The target is a spectrin repeat-containing domain protein from Strongyloidea.

Target sequence: MQRHDEFVHGMRAVEKQVAELCREAERLWTAFPNTREHLEVRKMDMEEQLKDILEGTRRHHERLQHMESLQAYFQEYRELMQWMKAMQATMTSEQLPRDVVGCEALARRHDEYNVEMQGRKSHIDEFTRQGKQMIQAGHVLSQEIGEKVR

Starting minibinder sequence: MNEEEFDRAVDELLRQATPRKRRHIRRFRRAAKRATRALEKLLGPSEESRAAVGRIRRKIVAFLAEVVAS

In silico complex, binder last:
């Protein structure tokens, strides 16, 4: 968010200065019309180059933001998976108790695990849904990029 | 083209220009420097970025050269 705000501020500053430059080019063109065709070609060439740079920079920034979102998602996914595996290992490694008190303690602990698993299941489902949406959006953008990763 | 090279190129054009053209060219140079400085800040210090800004500076000089020749 903070990096995006800085980029937007920088883009707007460049757009403002480019607009001012284009207005100054028009003043020159109007003041000295005798080579109008040559000046128009040069002005359009300059404007096209500036537009190309700005558009390319905007697309690159969008790709970086998408990659950062995917990396953050996969990091959180890995952490959730590690937690789930640790939970399963804990439940699997517990030995059967030898008395009634131990059985009741084990049952209560397993109920606690199940409650925690149910709470996290909705969180995991939401992350899975978000991940599918990011991949779908990224696939549209990343067909230009992601084929080089292969 | 760095900013120093740009300023030198524009100074040569100013020597060739009429007094009326010189006033307009100086005003345009100030706007060009503001725009290219903003662009440098946005793009950062990479060699690719410097080359892109340099290309813009060369196009600006070419535009001003047409103004002087007119």
């Amino acid at each position: 968010m903070q990096r995006h705000d800085e980029f937007v501020h920088g883009m707007r500053a460049v757009e403002k200065q480019v607009a001012e430059l284009c207005r100054e080019a028009e003043r020159l063109w109007t003041a000295f019309p005798n080579t109008r065709e040559h000046l128009e070609v040069r002005k359009m060439d300059m404007e096209e180059q500036l537009k190309d740079i700005l558009e390319g920079t905007r697309r690159h920034h969008e790709r970086l933001q998408h990659m950062e979102s995917l990396q953050a998602y996969f990091q959180e996914y890995r952490e959730l998976m590690q937690w789930m595996k640790a939970m399963q290992a804990t439940m699997t490694s517990e030995q059967l108790p030898r008395d009634v008190v131990g059985c009741e303690a084990l049952a209560r602990r397993h109920d606690e695990y199940n409650v925690e698993m149910q709470g996290r299941k909705s969180h995991i489902d939401e992350f899975t849904r978000q991940g599918k949406q990011m991949i779908q959006a990224g696939h549209v953008l990343s067909q230009e990029i992601g084929e080089k990763v292969r | 083209m760095n900013e120093e090279e740009f300023d030198r190129a524009v100074d040569e054009l100013l020597r060739q220009a009429t007094p009326r053209k010189r006033r307009h060219i100086r005003r345009f140079r100030r706007a060009a420097k503001r725009a290219t400085r903003a662009l440098e800040k946005l793009l950062g210090p990479s060699e690719e970025s410097r080359a892109a800004v340099g290309r813009i500076r060369r196009k600006i000089v070419a535009f001003l050269a047409e103004v002087v020749a007119s």

All structures and binding effects here are computed predictions, not experimental measurements.

The first mutant combines H24F in the binder's second helix with R55L and A62E in its third. H24 lies against target L28, A31 and F32, R55 grazes target Q49, and A62 meets target R42. Predicted binding is essentially unchanged, so the parent sequence stays. F24 adds contact with target R27, L55 packs on Q49, and E62 forms a salt bridge with R42. Binder V67 loses target F32, which may offset these gains.

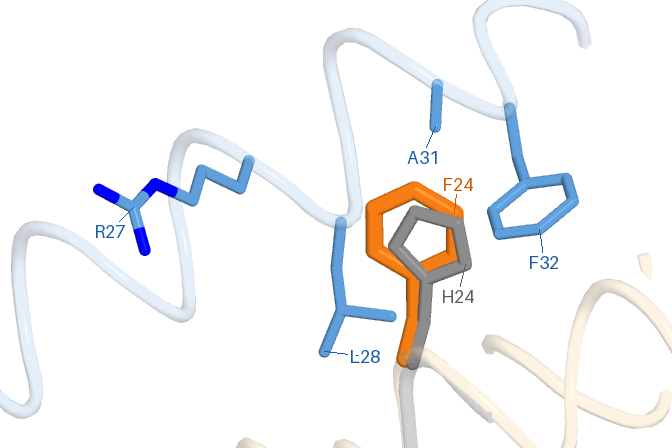
H24F beside target R27, L28, A31 and F32, with the old side chain gray, the new one orange and target residues blue. Here and below, any dashes link polar atoms that lie close in one sampled model; the text counts only contacts that most of the models share.

F63L and V67A shrink two side chains in the third helix. F63 covers target A25, L28, L39 and R42, while V67 touches L28, F32 and L39. The mutant comes out level in the prediction and is not kept. L63 retains L39 and R42, and A67 retains F32 and L39. Both lose L28, as does binder H24, suggesting that this leucine need not be covered so fully.

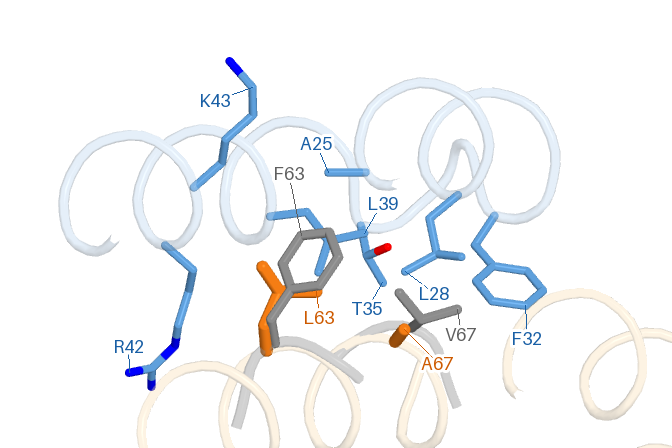
F63L and V67A among target A25, L28, F32, L39 and R42.

Next, R27Q accompanies V67D. Binder R27, in the second helix, forms a salt bridge with target E24 but lies near the like charge of target R27; V67 rests on the nonpolar patch just described. The pair is predicted to destabilize the complex and is dropped. Q27 only brushes E24, and D67 keeps just L39. A carboxylate probably suits these hydrophobic surroundings poorly, though the lost bridge may also contribute.

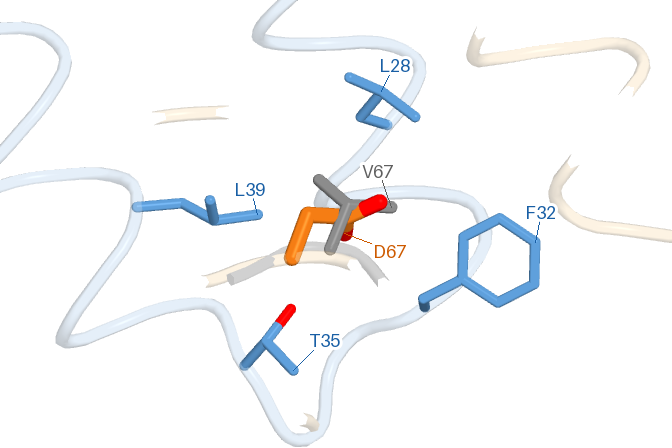
V67D near target L28, F32, T35 and L39.

K21L and A38H both alter the second helix, where K21 touches target F32 and A38 touches target V14. This mutant comes out behind in the prediction and is discarded. L21 keeps the F32 contact, while H38 spreads across target A13, V14 and Q17. Farther away, binder F63 loses target L28 and V67 loses F32. The larger, polar histidine may shift how the helices sit, but neither swap is tested alone.

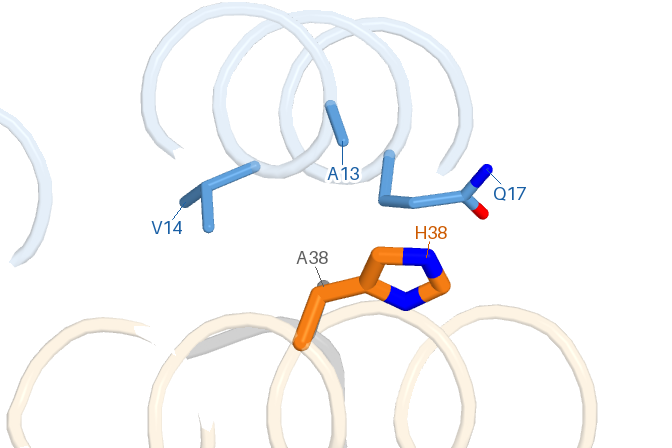
A38H against target A13, V14 and Q17.

A31W and L42S redistribute bulk along the second helix. Binder A31 touches target L21, and L42 nestles among target F7, G10, M11, V14 and T57. The predicted stability of the complex hardly moves, and the parent sequence remains. W31 packs against target E20 and E24, hydrogen bonding to the latter, while S42 makes only glancing contacts. Binder R34 also loses its interactions with target Q17 and E20. The tryptophan's new contacts may compensate for these losses.

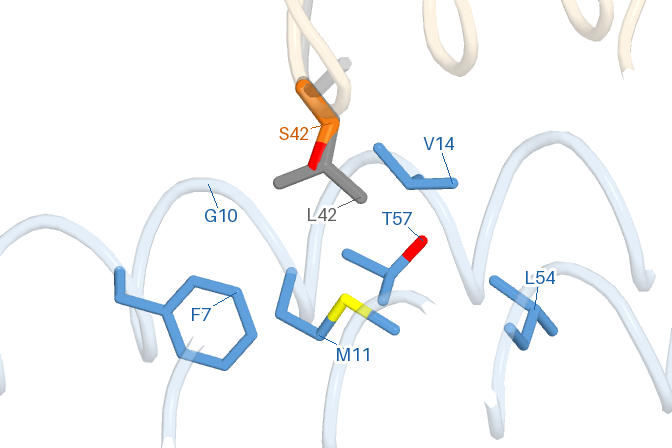
L42S facing target F7, G10, M11, V14 and T57.

In R20K with A62T, the original arginine in the second helix leans on target F32, and the alanine in the third meets target R42. The swaps are predicted to leave binding about the same and are not retained. K20 and T62 keep the same partners, plausibly because lysine preserves a long, flexible side chain and threonine adds little bulk.

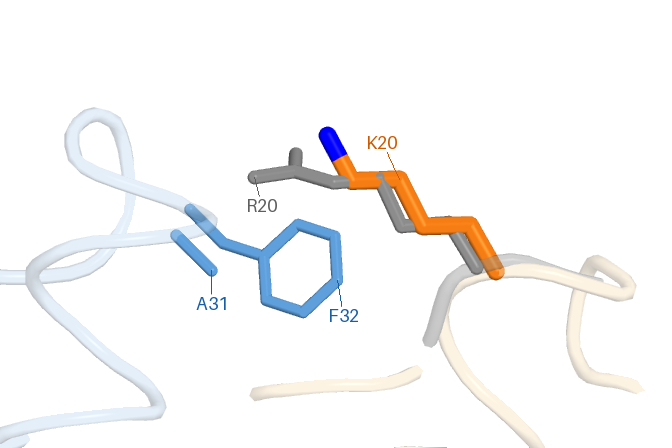
R20K beside target A31 and F32.

H24E is paired with E66D. H24 lies on target L28, A31 and F32, and E66, late in the third helix, forms a salt bridge with target R42. Neither sequence comes out ahead in the prediction, so the parent stays. Binder E24 gives up A31 but pairs with target R27, while the shorter D66 keeps the bridge and also packs on R42. Both acids find a positive partner, which may explain their tolerance.

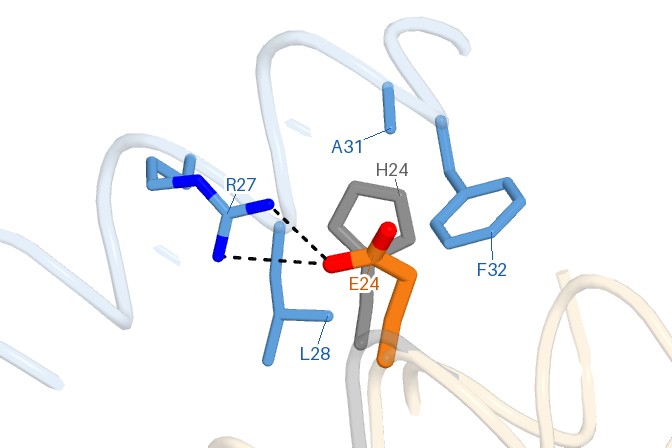
H24E with target R27, L28, A31 and F32.

I25A and L43F change second-helix residues that respectively skim target L28 and pack on target I53 and T57. Predicted binding holds steady, and neither swap is adopted. Binder A25 still skims L28, and F43 has the same partners as leucine. This part of the target appears to accept either an aliphatic or an aromatic side chain at position 43.

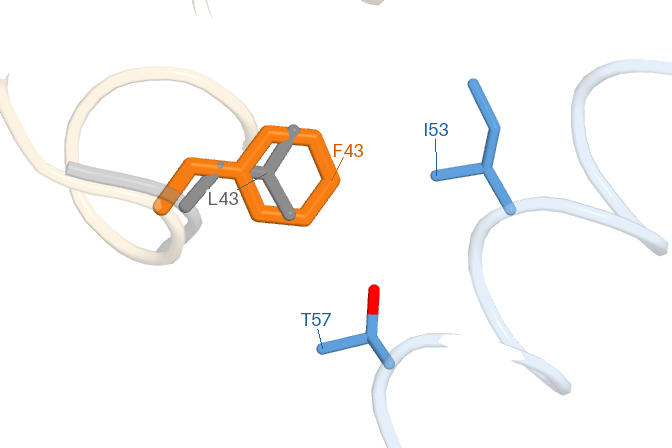
L43F against target I53 and T57.

Another mutant carries R27K, A35L and F63N. Binder R27 bridges to target E24, A35 in the same helix touches target Q17 and L21, and F63 spans target A25, L28, L39 and R42. The result is a tie in the prediction, leaving the parent in place. K27 loses the bridge, L35 exchanges L21 for target V18, and N63 retains L39 and R42. The bridge thus seems dispensable here, casting more suspicion on V67D in the earlier pairing with R27Q.

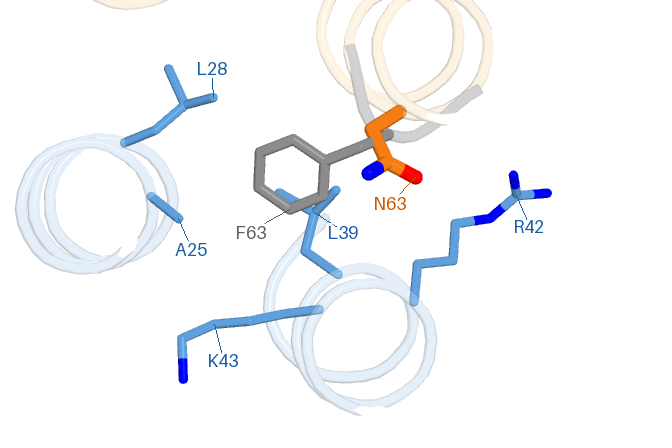
F63N near target A25, L28, L39 and R42.

K21A and F63H replace the lysine on target F32 and the phenylalanine between target A25, L28, L39 and R42. The complex is predicted to be about as stable as before, and the mutant is set aside. A21 still reaches F32, while H63 holds L39 and R42. Neither the charge at binder position 21 nor a hydrophobic ring at 63 appears essential.

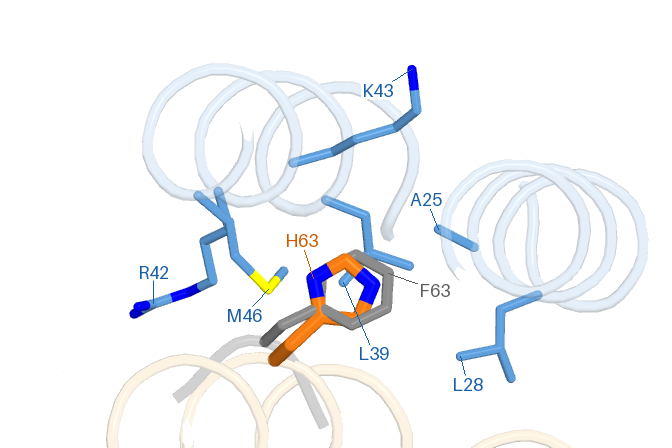
F63H among target A25, L28, L39, R42 and M46.

A52K and E66D both fall in the third helix, where A52 just reaches target I53 and E66 pairs with target R42. Together they are predicted to boost binding, and this mutant becomes the parent sequence. K52 packs on I53, probably through its hydrocarbon stem. D66 packs on R42 while preserving the salt bridge, and binder K59 gains target M46. Since E66D brought no gain alongside H24E, the lysine may matter, but neither swap is isolated.

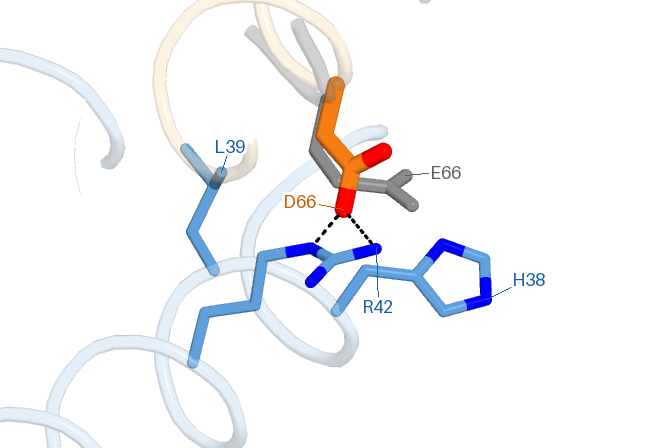
E66D beside target H38, L39 and R42.

On this new parent, L64K and D66S replace a third-helix leucine that grazes target L28 and the aspartate paired with target R42. The swaps are predicted to diminish binding and are not carried forward. K64 has no lasting target contact, S66 offers R42 only a hydrogen bond, and binder K59 and F63 both lose target M46. Losing the charge pair is a plausible cause, although removing the leucine could also loosen the binder's own packing.

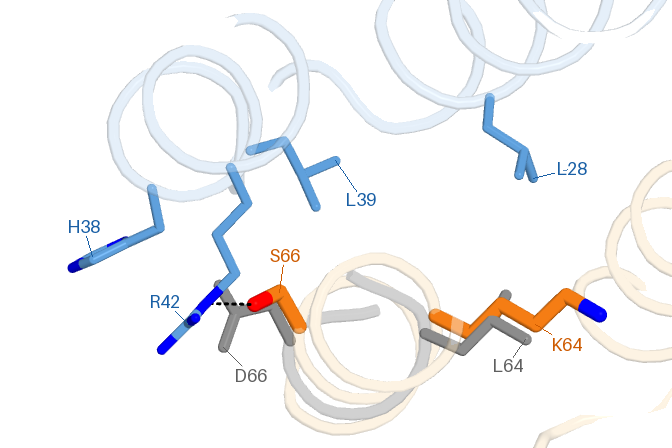
D66S and L64K near target L28, H38, L39 and R42.

R8A, I60L and F63M come next. R8, in the first helix, makes no persistent target contact. In the third helix, I60 lightly touches target L21 and M46, and F63 contacts target A25, L28, L39, R42 and M46. The mutant is predicted to stabilize the complex, and all three swaps enter the parent sequence. A8 remains off the interface, L60 packs properly on L21 and M46, and M63 keeps L39 and R42. Leucine's different branching may fit this nonpolar surface better, perhaps helped by a slimmer neighbor at 63, though the credit cannot be divided.

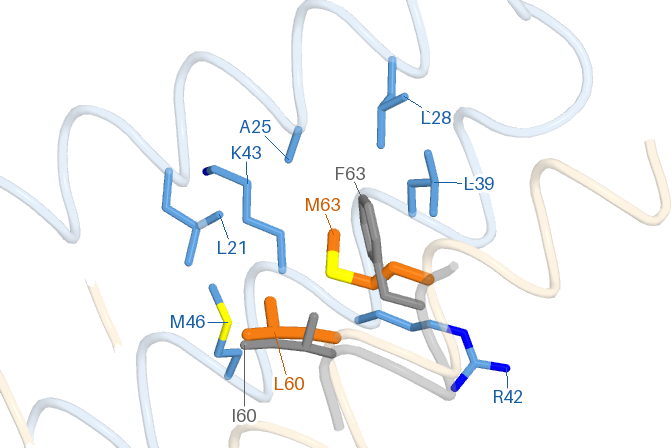
F63M and I60L among target L21, A25, L28, L39, R42 and M46.

The following mutant combines E40V, M63I and D66E. E40, in the second helix, has no regular target partner; M63 touches target L39 and R42, and D66 pairs with R42. Predicted binding is little changed, so the parent stands. V40 stays out of contact and I63 keeps methionine's partners. E66 retains the bridge and reaches target H38 and L39, hydrogen bonding to H38, while binder R34 loses its bridge to target E20. Either acid seems adequate at 66.

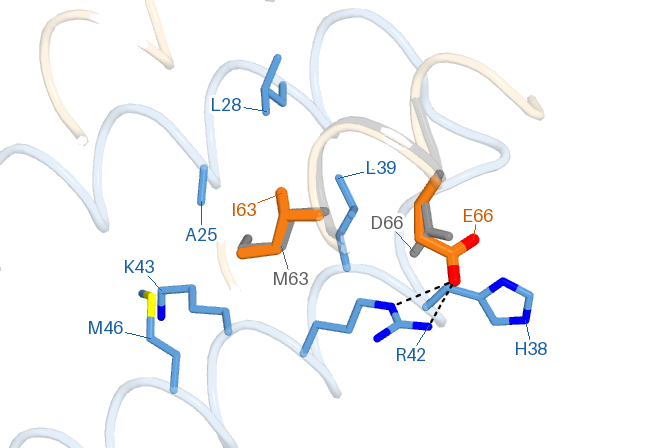
D66E and M63I near target H38, L39 and R42.

R20M, R34Q and A38V all lie in the second helix. R20 packs on target F32 and hydrogen bonds to the backbone of target A31, R34 engages target Q17 and E20, and A38 touches target V14. The mutant keeps pace with the parent in the prediction but does not replace it. M20 retains only F32, Q34 brushes Q17, and V38 packs on V14 and Q17. The lost polar interactions may be worth little, or the valine may make up for them.

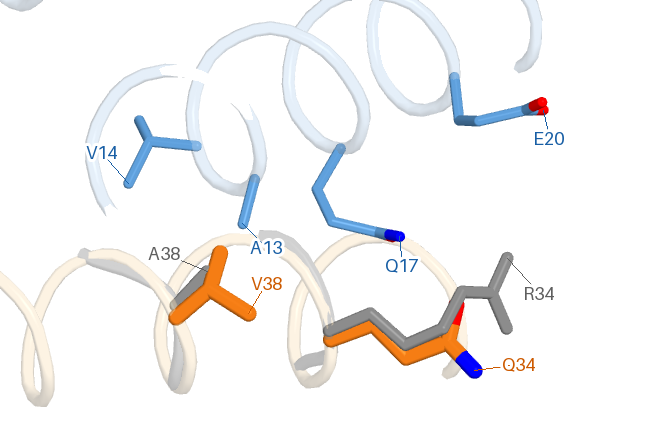
A38V and R34Q beside target A13, V14, Q17 and E20.

A35Y, L42W and L60Y introduce three aromatic rings. A35 touches target Q17 and L21, L42 sits among target F7, G10, M11, V14 and T57, and L60 rests on target L21 and M46. This combination is predicted to destabilize the complex severely and is abandoned. Y35 adds target V14, V18 and L50, W42 adds target L54 and a hydrogen bond to the F7 backbone, and Y60 keeps leucine's partners. However, binder I56 loses target L50 and I53, and K59 loses its salt bridge to target D45. The combined bulk probably props the helices apart.

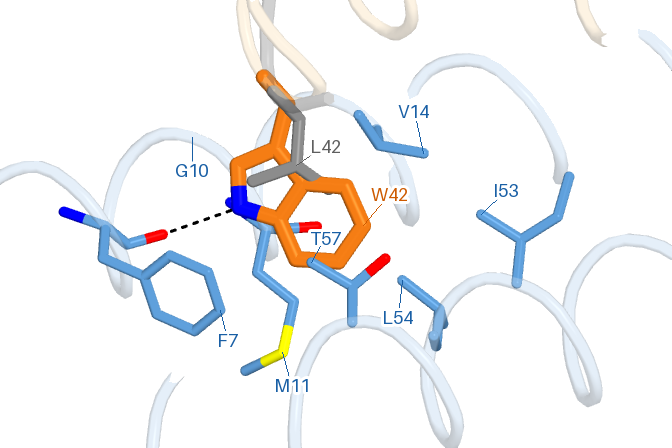
L42W among target F7, G10, M11, V14, L54 and T57.

K59I, A62G and M63F alter the third helix. K59 bridges to target D45 and packs on target M46 and Q49, A62 meets target R42, and M63 touches target L39 and R42. No clear change in binding is predicted, and the parent is retained. I59 trades the bridge for packing on R42, D45 and M46, G62 makes a backbone hydrogen bond to R42, and F63 adds target A25 and K43. Binder I56 loses Q49 and L60 loses M46, so gains and losses may cancel.

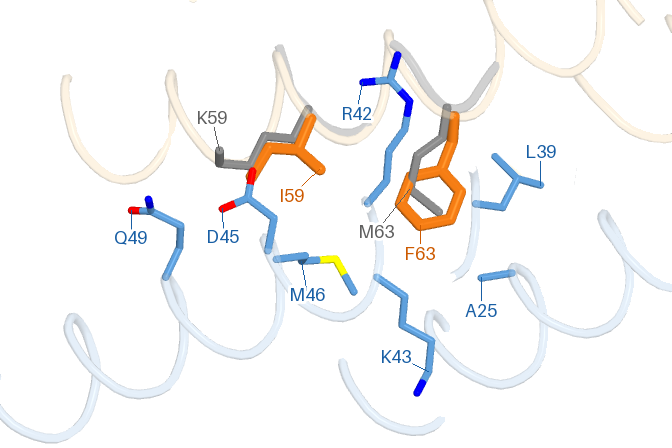
M63F and K59I near target A25, L39, R42, K43, D45, M46 and Q49.

The best design carries R8A, A52K, I60L, F63M and E66D. It comes out far ahead of the starting sequence in the prediction, with a confidently modelled interface.

Final sequence: MNEEEFDAAVDELLRQATPRKRRHIRRFRRAAKRATRALEKLLGPSEESRAKVGRIRRKLVAMLADVVAS

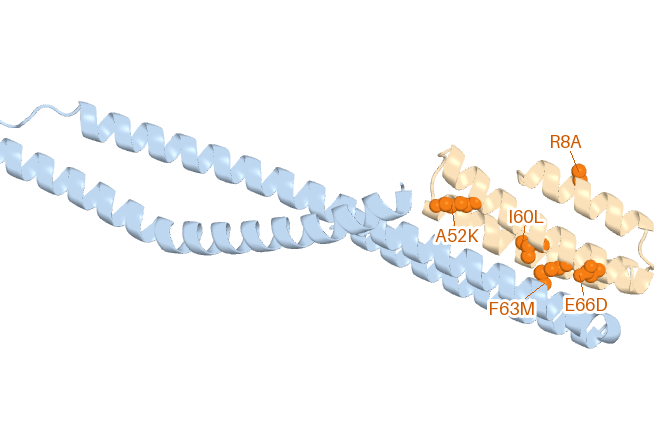
The final complex, with the target pale blue, the binder pale orange and side chains that differ from the start shown as orange spheres.

Against this target, the predictions favor nonpolar side chains of fitting size along the binder's second and third helices. Binder F28 covers target L21, A25 and L28; L42 and L43 cover the region around target V14, I53 and T57; and I56 and L60 meet target L50, L21 and M46. F28 and I56 are never varied, so their importance is inferred from contacts alone. The favored sequence also has lysine at 52, lying on target I53, and an acid at 66, with either aspartate or glutamate pairing with target R42.

Binder positions 35 and 38 accept small to moderate nonpolar residues, 67 accepts valine or alanine, and 63 tolerates many side chains that keep contact with target L39 and R42. The predictions disfavor mutants with aspartate at 67, histidine at 38, or lysine at 64 together with loss of the acid at 66, although each involves more than one swap. Above all, they argue against large aromatic rings at 35, 42 and 60 together, where added contacts come with a much poorer predicted complex.